Biochemist: The target is a type II toxin-antitoxin system RelE/ParE family toxin from Bacillales.

Target sequence: MENYKVEVLPEANNDIDEIFDYILLDNPEAAYNMMDKIFSNLEQLTSFPKLGNKLDHKLIKYYEFRMLNIDPYVAFYRIMNNTVYIYRILHGARDYIKILKDDK

Starting minibinder: NPEDDMTWKERAQAYKDMGIAYHLYLKAERGEKLTEEEIQLAIKGSKSKHRADRKQAKKVLKEIQ

Modelled complex:
């Protein structure tokens, strides 16, 4: 099986840091456990890039985003060639359609 | 800031190192003595280039001094 490269884009890196900072205020151990969980899930995409479900919403279907659940967060990514690009990691309750349509 | 040059795997390792240092801080805080290996791990996590928890890293260094 061919391994994919995973690239975490700058805004997704910032999302990860914000998640850490948010949880850290409440429970430092939980914050570090969530980081382990997030990165462990991203590592799975190197071998299983189609693990996340296709995001089939009419407003962004053209972009072919996929969603990987990292409860309570969702990683939004695209597969281009042999590279998985992680665009955002957002809480599942957020309005991600609006966020993903932004040109960032 | 040198943190901008980190790959995601390097960032993952930085968070892991910081978490190890945090747990060693707790061990020291409750009065348990750290082994030499544990002291080196605490120092490693305290020198993490990732800015997200530099405050915690400084706490670890103070406790083992």
């Amino acid at each position: 099986m061919e391994n994919y490269k995973v690239e975490v884009l700058p805004e997704a890196n910032n999302d990860i840091d914000e998640i850490f900072d948010y949880i850290l205020l409440d429970n430092p151990e939980a914050a570090y456990n969530m980081m382990d969980k997030i990165f462990s899930n991203l590592e799975q995409l190197t071998s299983f890039p189609k693990l996340g479900n296709k995001l089939d919403h009419k407003l962004i279907k053209y972009y072919e985003f996929r969603m990987l659940n990292i409860d309570p967060y969702v990683a939004f990514y695209r597969i281009m060639n042999n590279t998985v690009y992680i665009y955002r990691i957002l809480h599942g309750a957020r309005d991600y359609i609006k966020i993903l349509k932004d040109d960032k | 800031n040198p943190e901008d040059d980190m790959t995601w795997k390097e960032r993952a390792q930085a968070y892991k190192d910081m978490g190890i240092a945090y747990h060693l801080y707790l061990k020291a805080e409750r009065g348990e003595k750290l082994t030499e290996e544990e002291i080196q791990l605490a120092i490693k996590g305290s020198k993490s280039k990732h800015r997200a928890d530099r405050k915690q890293a400084k706490k670890v260094l103070k406790e083992i001094q």

Structural biologist: All the structures and binding effects we discuss are predicted, not measured.

Biochemist: What happens with Ala12→Pro and Asp53→Asn in the binder?

Structural biologist: The design ranks far lower than the starting sequence, with no reliable binding pose. Ala12, in helix 1, rests against target Phe39, while Asp53, in helix 3, has no stable target contact. Proline probably disrupts the binding helix, though the changes aren't separated.

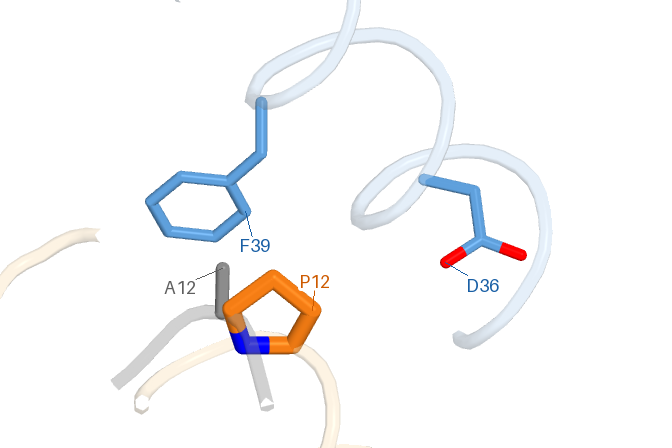
Ala12→Pro near target Asp36 and Phe39, with the old side chain gray, the new one orange and target residues blue. The close-ups each come from a single predicted structure, whose polar contacts are dashed; only those that persist from model to model count as bonds in the text.

Biochemist: And Ala12→Phe with Tyr15→Met?

Structural biologist: It scores far below the parent sequence and cannot be placed confidently. Binder Tyr15 hydrogen-bonds to target Asp17 and lies against Phe20, Met35 and Phe39. Methionine lacks its ring and hydroxyl, and extra bulk at position 12 may compound the loss.

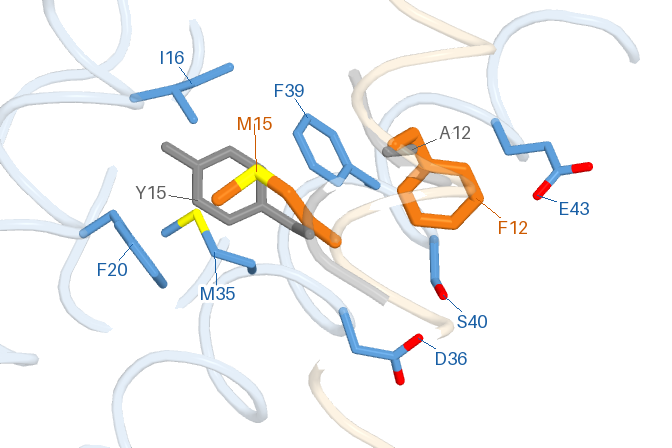
Tyr15→Met and Ala12→Phe near target Phe20, Met35 and Phe39.

Biochemist: What about Met18→Phe and Gln65→Ser?

Structural biologist: This pair is expected to enhance affinity, and the design becomes the parent sequence. Phe18, in helix 1, keeps methionine's contacts with target Phe20 and Tyr32 and adds Leu24. Binder Lys16 gains a salt bridge to target Asp36, while binder Lys9 loses one to Glu43. Position 65 stays off the interface, so broader hydrophobic packing is a plausible explanation.

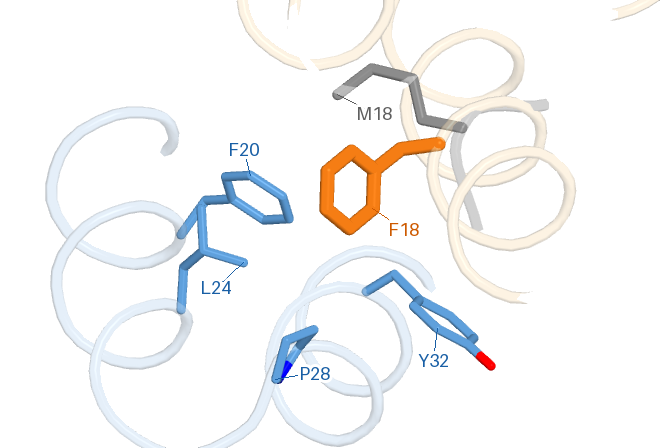
Met18→Phe among target Phe20, Leu24, Pro28 and Tyr32.

Biochemist: How do Tyr22→Glu and Arg51→Lys fare?

Structural biologist: The design ranks lower. Glu22 retains tyrosine's contact with target Pro28 and adds Tyr32, but a charge may suit those rings poorly. Binder position 51 also stops grazing target Asp21, and the Lys16 salt bridge disappears.

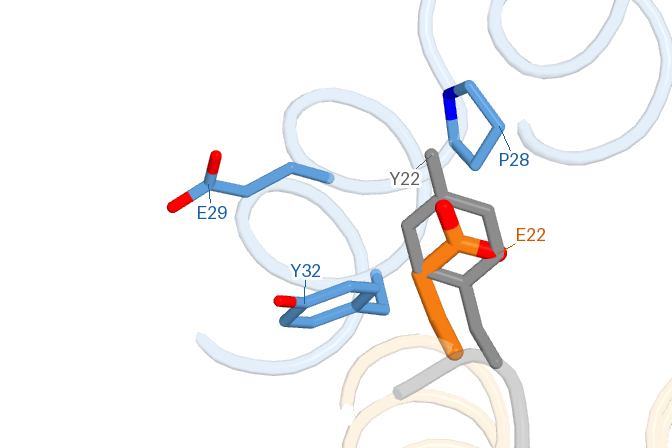
Tyr22→Glu beside target Pro28, Glu29 and Tyr32.

Biochemist: And Tyr22→Glu with Arg11→Lys?

Structural biologist: That is expected to reduce affinity. Like arginine, Lys11 pairs with target Asp17, and it also hydrogen-bonds to Asn13 and touches Phe39. With no obvious loss there, suspicion falls on Glu22, common to both designs.

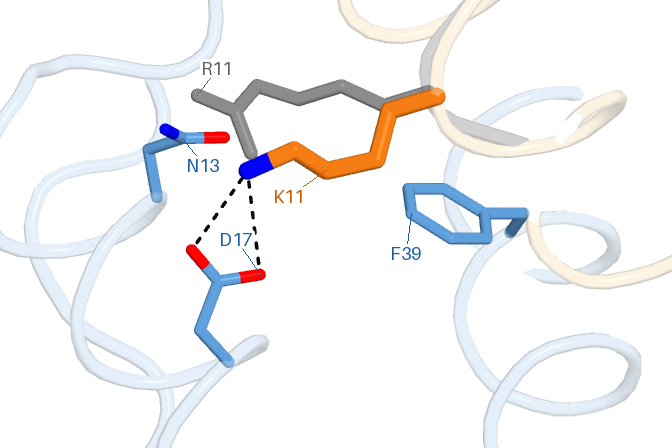
Arg11→Lys with target Asn13, Asp17 and Phe39.

Biochemist: What do Arg11→Trp and Phe18→Leu do?

Structural biologist: They leave the design far below the parent sequence, without a dependable pose. Tryptophan cannot reproduce arginine's salt bridge to target Asp17 and may crowd the site, while leucine removes the ring against target Phe20, Leu24 and Tyr32. Either could be responsible.

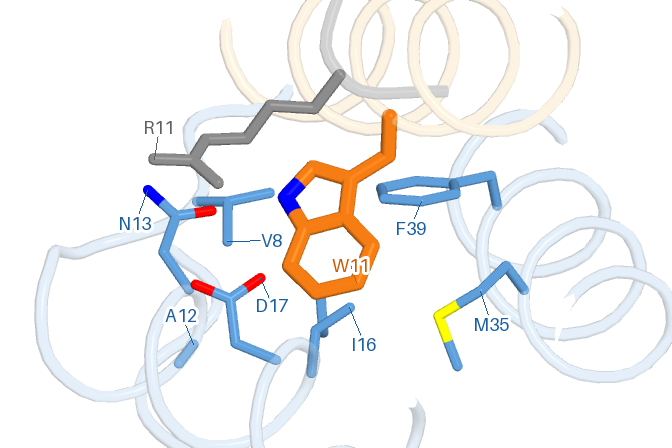
Arg11→Trp overlaid on the earlier design's pose, near target Asn13, Ile16 and Asp17.

Biochemist: What about His23→Glu alone?

Structural biologist: It ranks about the same and isn't kept. Glutamate preserves histidine's hydrogen bond to target Tyr32 but approaches the similarly charged Glu29. Binder Tyr22 regains contact with Tyr32, perhaps offsetting that repulsion.

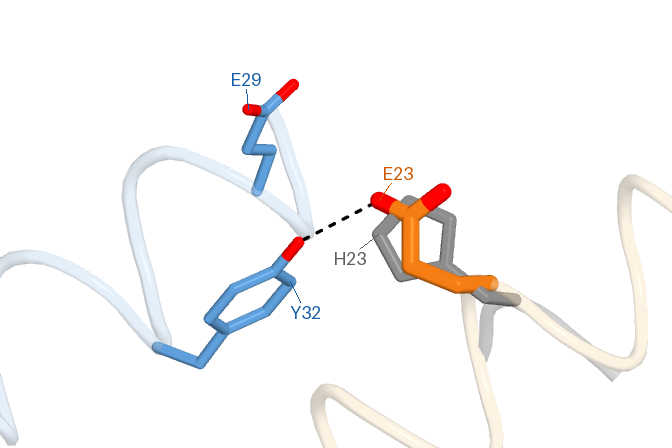
His23→Glu beside target Glu29 and Tyr32.

Biochemist: And Trp8→Arg with Tyr22→Lys?

Structural biologist: A large reduction in affinity is expected, and no convincing pose emerges. Trp8, in helix 1, hydrogen-bonds to the backbone of target Val6 and nestles among Val6, Val8, Phe39, Leu42 and Glu43. That mostly nonpolar pocket probably disfavors arginine, though losing Tyr22's ring against target Pro28 may contribute.

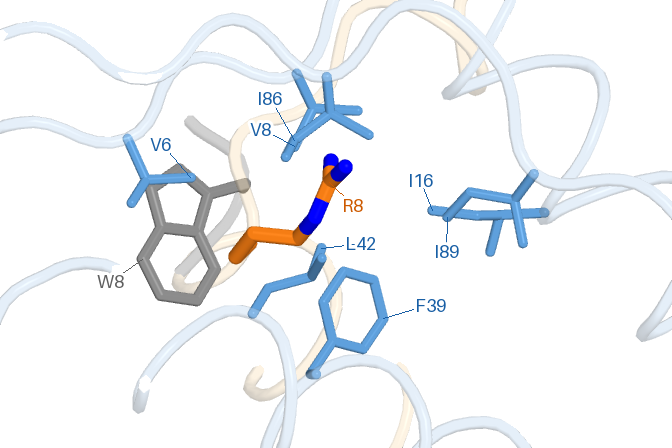
Trp8→Arg overlaid on the earlier design's pose, near target Val6, Val8, Phe39 and Leu42.

Biochemist: How does Tyr15→Lys compare?

Structural biologist: It ranks far lower. Lysine turns the hydrogen bond with target Asp17 into a salt bridge and touches Ile16, Phe20 and Met35, but loses Phe39. The pose shifts, and binder Arg11 loses its own bridge to Asp17. A new charge pair apparently cannot replace a ring on this hydrophobic patch.

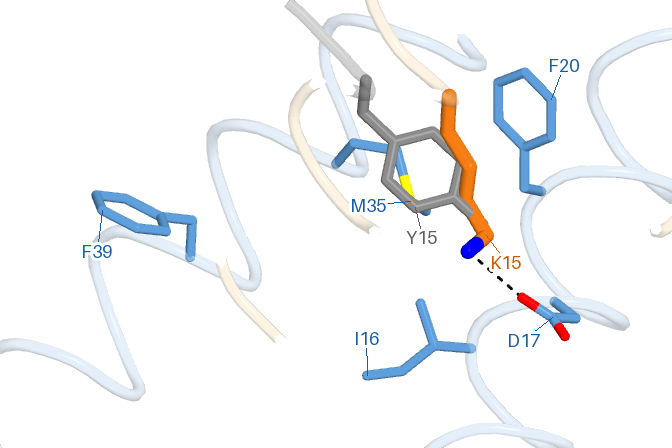
Tyr15→Lys among target Ile16, Asp17, Phe20, Met35 and Phe39.

Biochemist: What happens with Phe18→Ser and Gln56→Met?

Structural biologist: The design scores above the parent sequence and replaces it. Ser18 gives up target Phe20 and Leu24 but stays against Tyr32, hydrogen-bonding to it through both side chain and backbone. Met56, in helix 3, now brushes Tyr32, binder Tyr22 settles against it, and binder His23 switches its hydrogen bond to target Glu29. Better organization around Tyr32 may outweigh the lost packing.

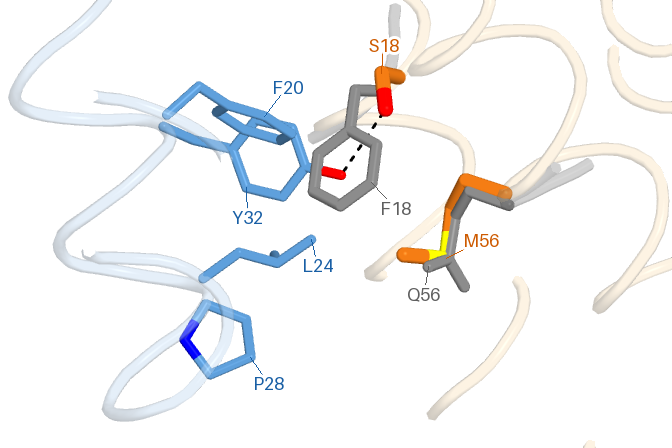
Phe18→Ser and Gln56→Met near target Phe20, Leu24 and Tyr32.

Biochemist: And Arg11→Lys with Ser18→Phe?

Structural biologist: Together they are expected to reduce affinity. Phe18 touches target Phe20, Leu24, Pro28 and Tyr32, but serine's hydrogen bonds vanish and the rearrangement of binder Tyr22 and His23 reverses. That suggests serine fits better, although Lys11, still paired with target Asp17, could share the blame.

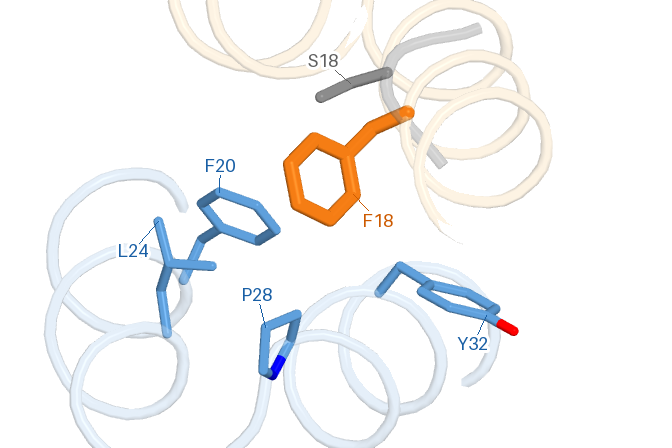
Ser18→Phe among target Phe20, Leu24, Pro28 and Tyr32.

Biochemist: What about Ile39→Lys and Gln40→Glu?

Structural biologist: The ranking is essentially unchanged, so the parent sequence stays. Both positions lie in binder helix 2 and make no lasting target contact before or after.

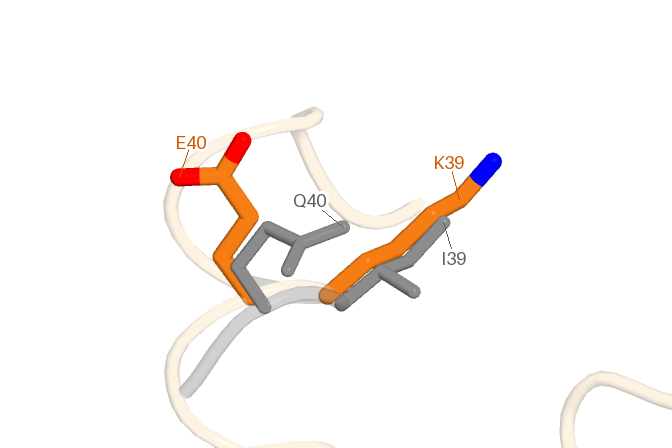
Ile39→Lys and Gln40→Glu, with no target residue close enough to draw.

Biochemist: How do Trp8→Val and Ala12→Tyr fare?

Structural biologist: They score about level with the parent sequence and aren't adopted. Binder Val8 touches only target Val8 and Phe39, losing tryptophan's backbone hydrogen bond. Tyr12 keeps the Phe39 contact and adds a hydrogen bond to target Asp36. The larger residue may compensate for the smaller one a helical turn away.

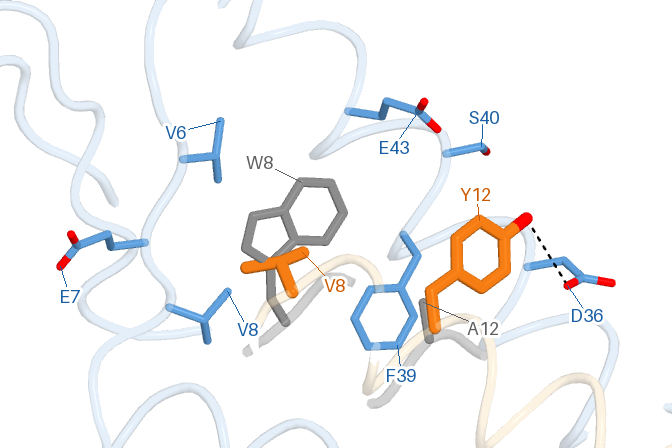
Trp8→Val and Ala12→Tyr near target Val6, Val8, Asp36 and Phe39.

Biochemist: And Ala12→Phe with His23→Tyr?

Structural biologist: This design ranks lower. Phe12 reaches target Asp36 as well as Phe39, but offers the carboxylate no hydrogen bond. Tyr23 loses histidine's bond to target Glu29, so either change could be costly.

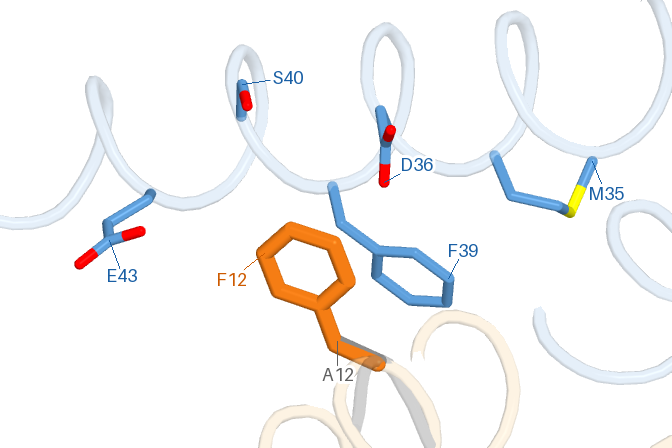
Ala12→Phe beside target Asp36 and Phe39.

Biochemist: What does Gln40→Glu do alone?

Structural biologist: Predicted affinity hardly moves, and the change isn't kept. Neither side chain engages the target. Binder Arg11 loses its salt bridge to target Asp17, suggesting that this pairing is dispensable.

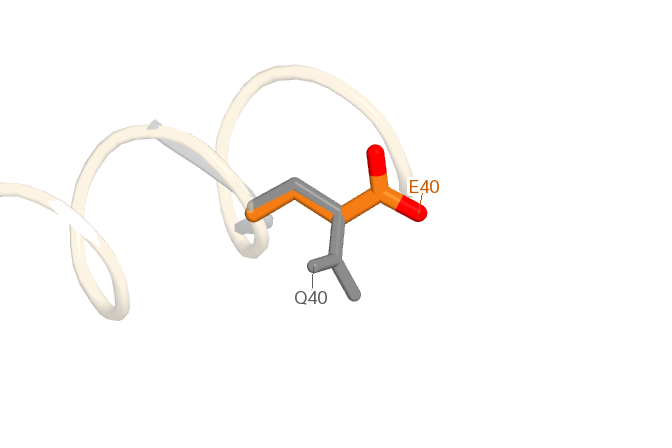
Gln40→Glu, with no target residue near enough to show.

Biochemist: What about Trp8→Arg with Gly19→Val?

Structural biologist: It scores far below the parent sequence, with no trustworthy pose. Arginine again replaces the ring in the nonpolar pocket. Valine might also crowd target Tyr32, which Gly19 only skims.

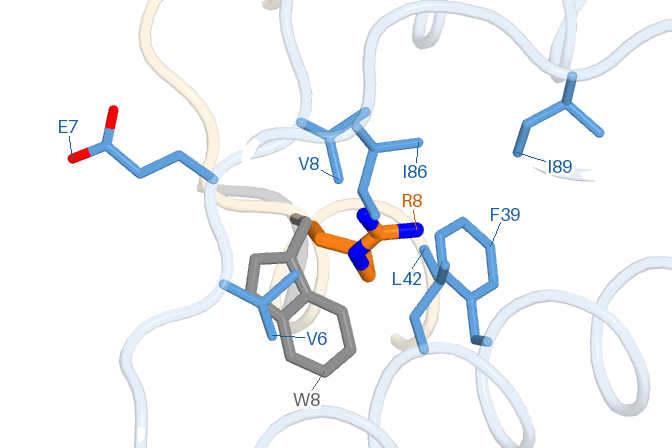
Trp8→Arg superimposed on the earlier design's pose, near target Val6, Val8, Phe39 and Leu42.

Biochemist: And Ala12→Trp with His50→Tyr?

Structural biologist: That is expected to reduce affinity sharply. Trp12 hydrogen-bonds to target Asp36 and spreads across Phe39, Ser40 and Glu43. However, binder Trp8 loses target Leu42, and binder Ala52 loses target Phe20, so the bulk may unseat other contacts. In a binder loop, Tyr50 also gives up histidine's faint contact with target Asp17.

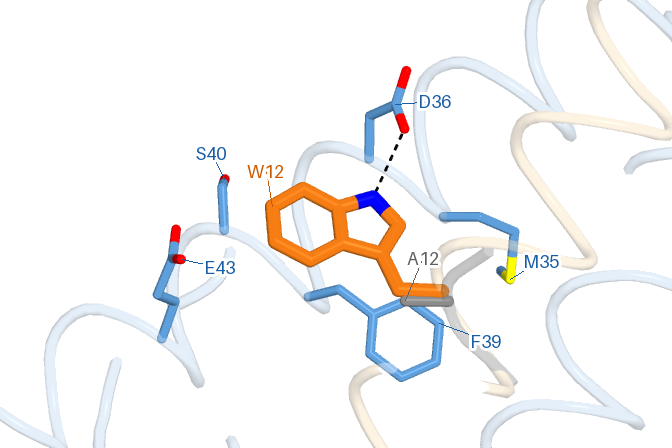
Ala12→Trp among target Asp36, Phe39, Ser40 and Glu43.

Biochemist: How does Leu41→Phe compare?

Structural biologist: It ranks higher and is kept. Neither residue at this helix 2 position has a stable target contact, and binder Arg11 loses its bridge to target Asp17. The contacts don't explain the gain.

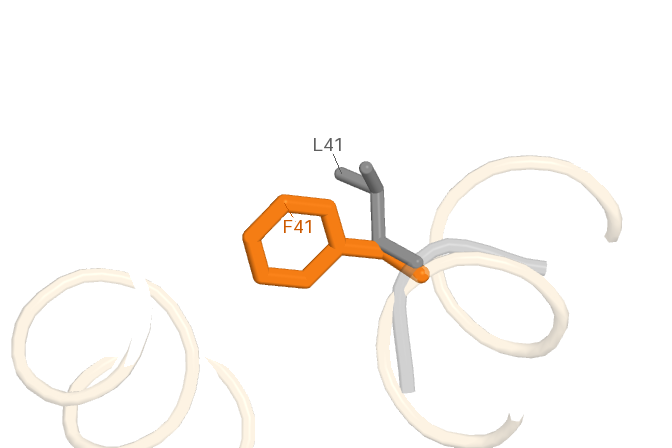
Leu41→Phe, with no target residue close enough to appear.

Biochemist: Which design is best overall?

Structural biologist: The one carrying Met18→Ser, Leu41→Phe, Gln56→Met and Gln65→Ser. It ranks far above the start, with a confidently predicted interface.

Final sequence: NPEDDMTWKERAQAYKDSGIAYHLYLKAERGEKLTEEEIQFAIKGSKSKHRADRKMAKKVLKEIS

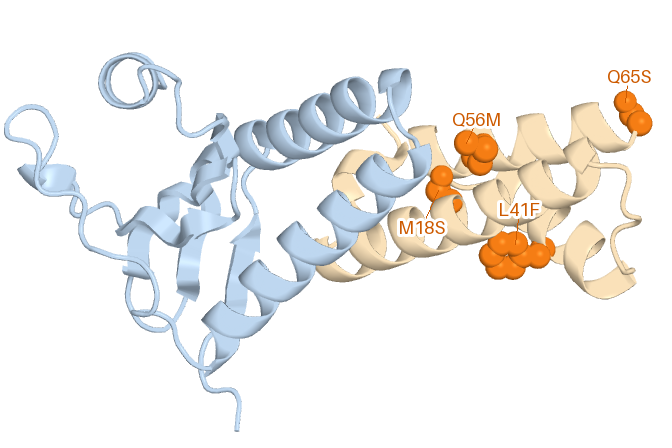
The final complex, with the target pale blue, the binder pale orange and side chains that differ from the start as orange spheres.

Biochemist: So what does this target want from a binder?

Structural biologist: The predictions favor a helix with aromatic anchors that also hydrogen-bond: Trp8 in the pocket around target Val6, Val8, Phe39 and Leu42, and Tyr15 across target Phe20, Met35 and Phe39, reaching Asp17. Between them, alanine suits position 12 when Trp8 is present, while tyrosine is tolerated alongside valine at position 8.

Farther along, they favor Ser18 hydrogen-bonding to target Tyr32, with binder Met56 nearby, Tyr22 against target Pro28 and Tyr32, and His23 bonding to target Glu29. Binder Lys9, Lys16 and Arg51 pair with target Glu43, Asp36 and Asp21, though their individual value is untested.

They disfavor lysine at binder position 15 and, judging from paired changes, charges at 8 or 22, proline at 12, and a bulky residue at 12 beside Trp8.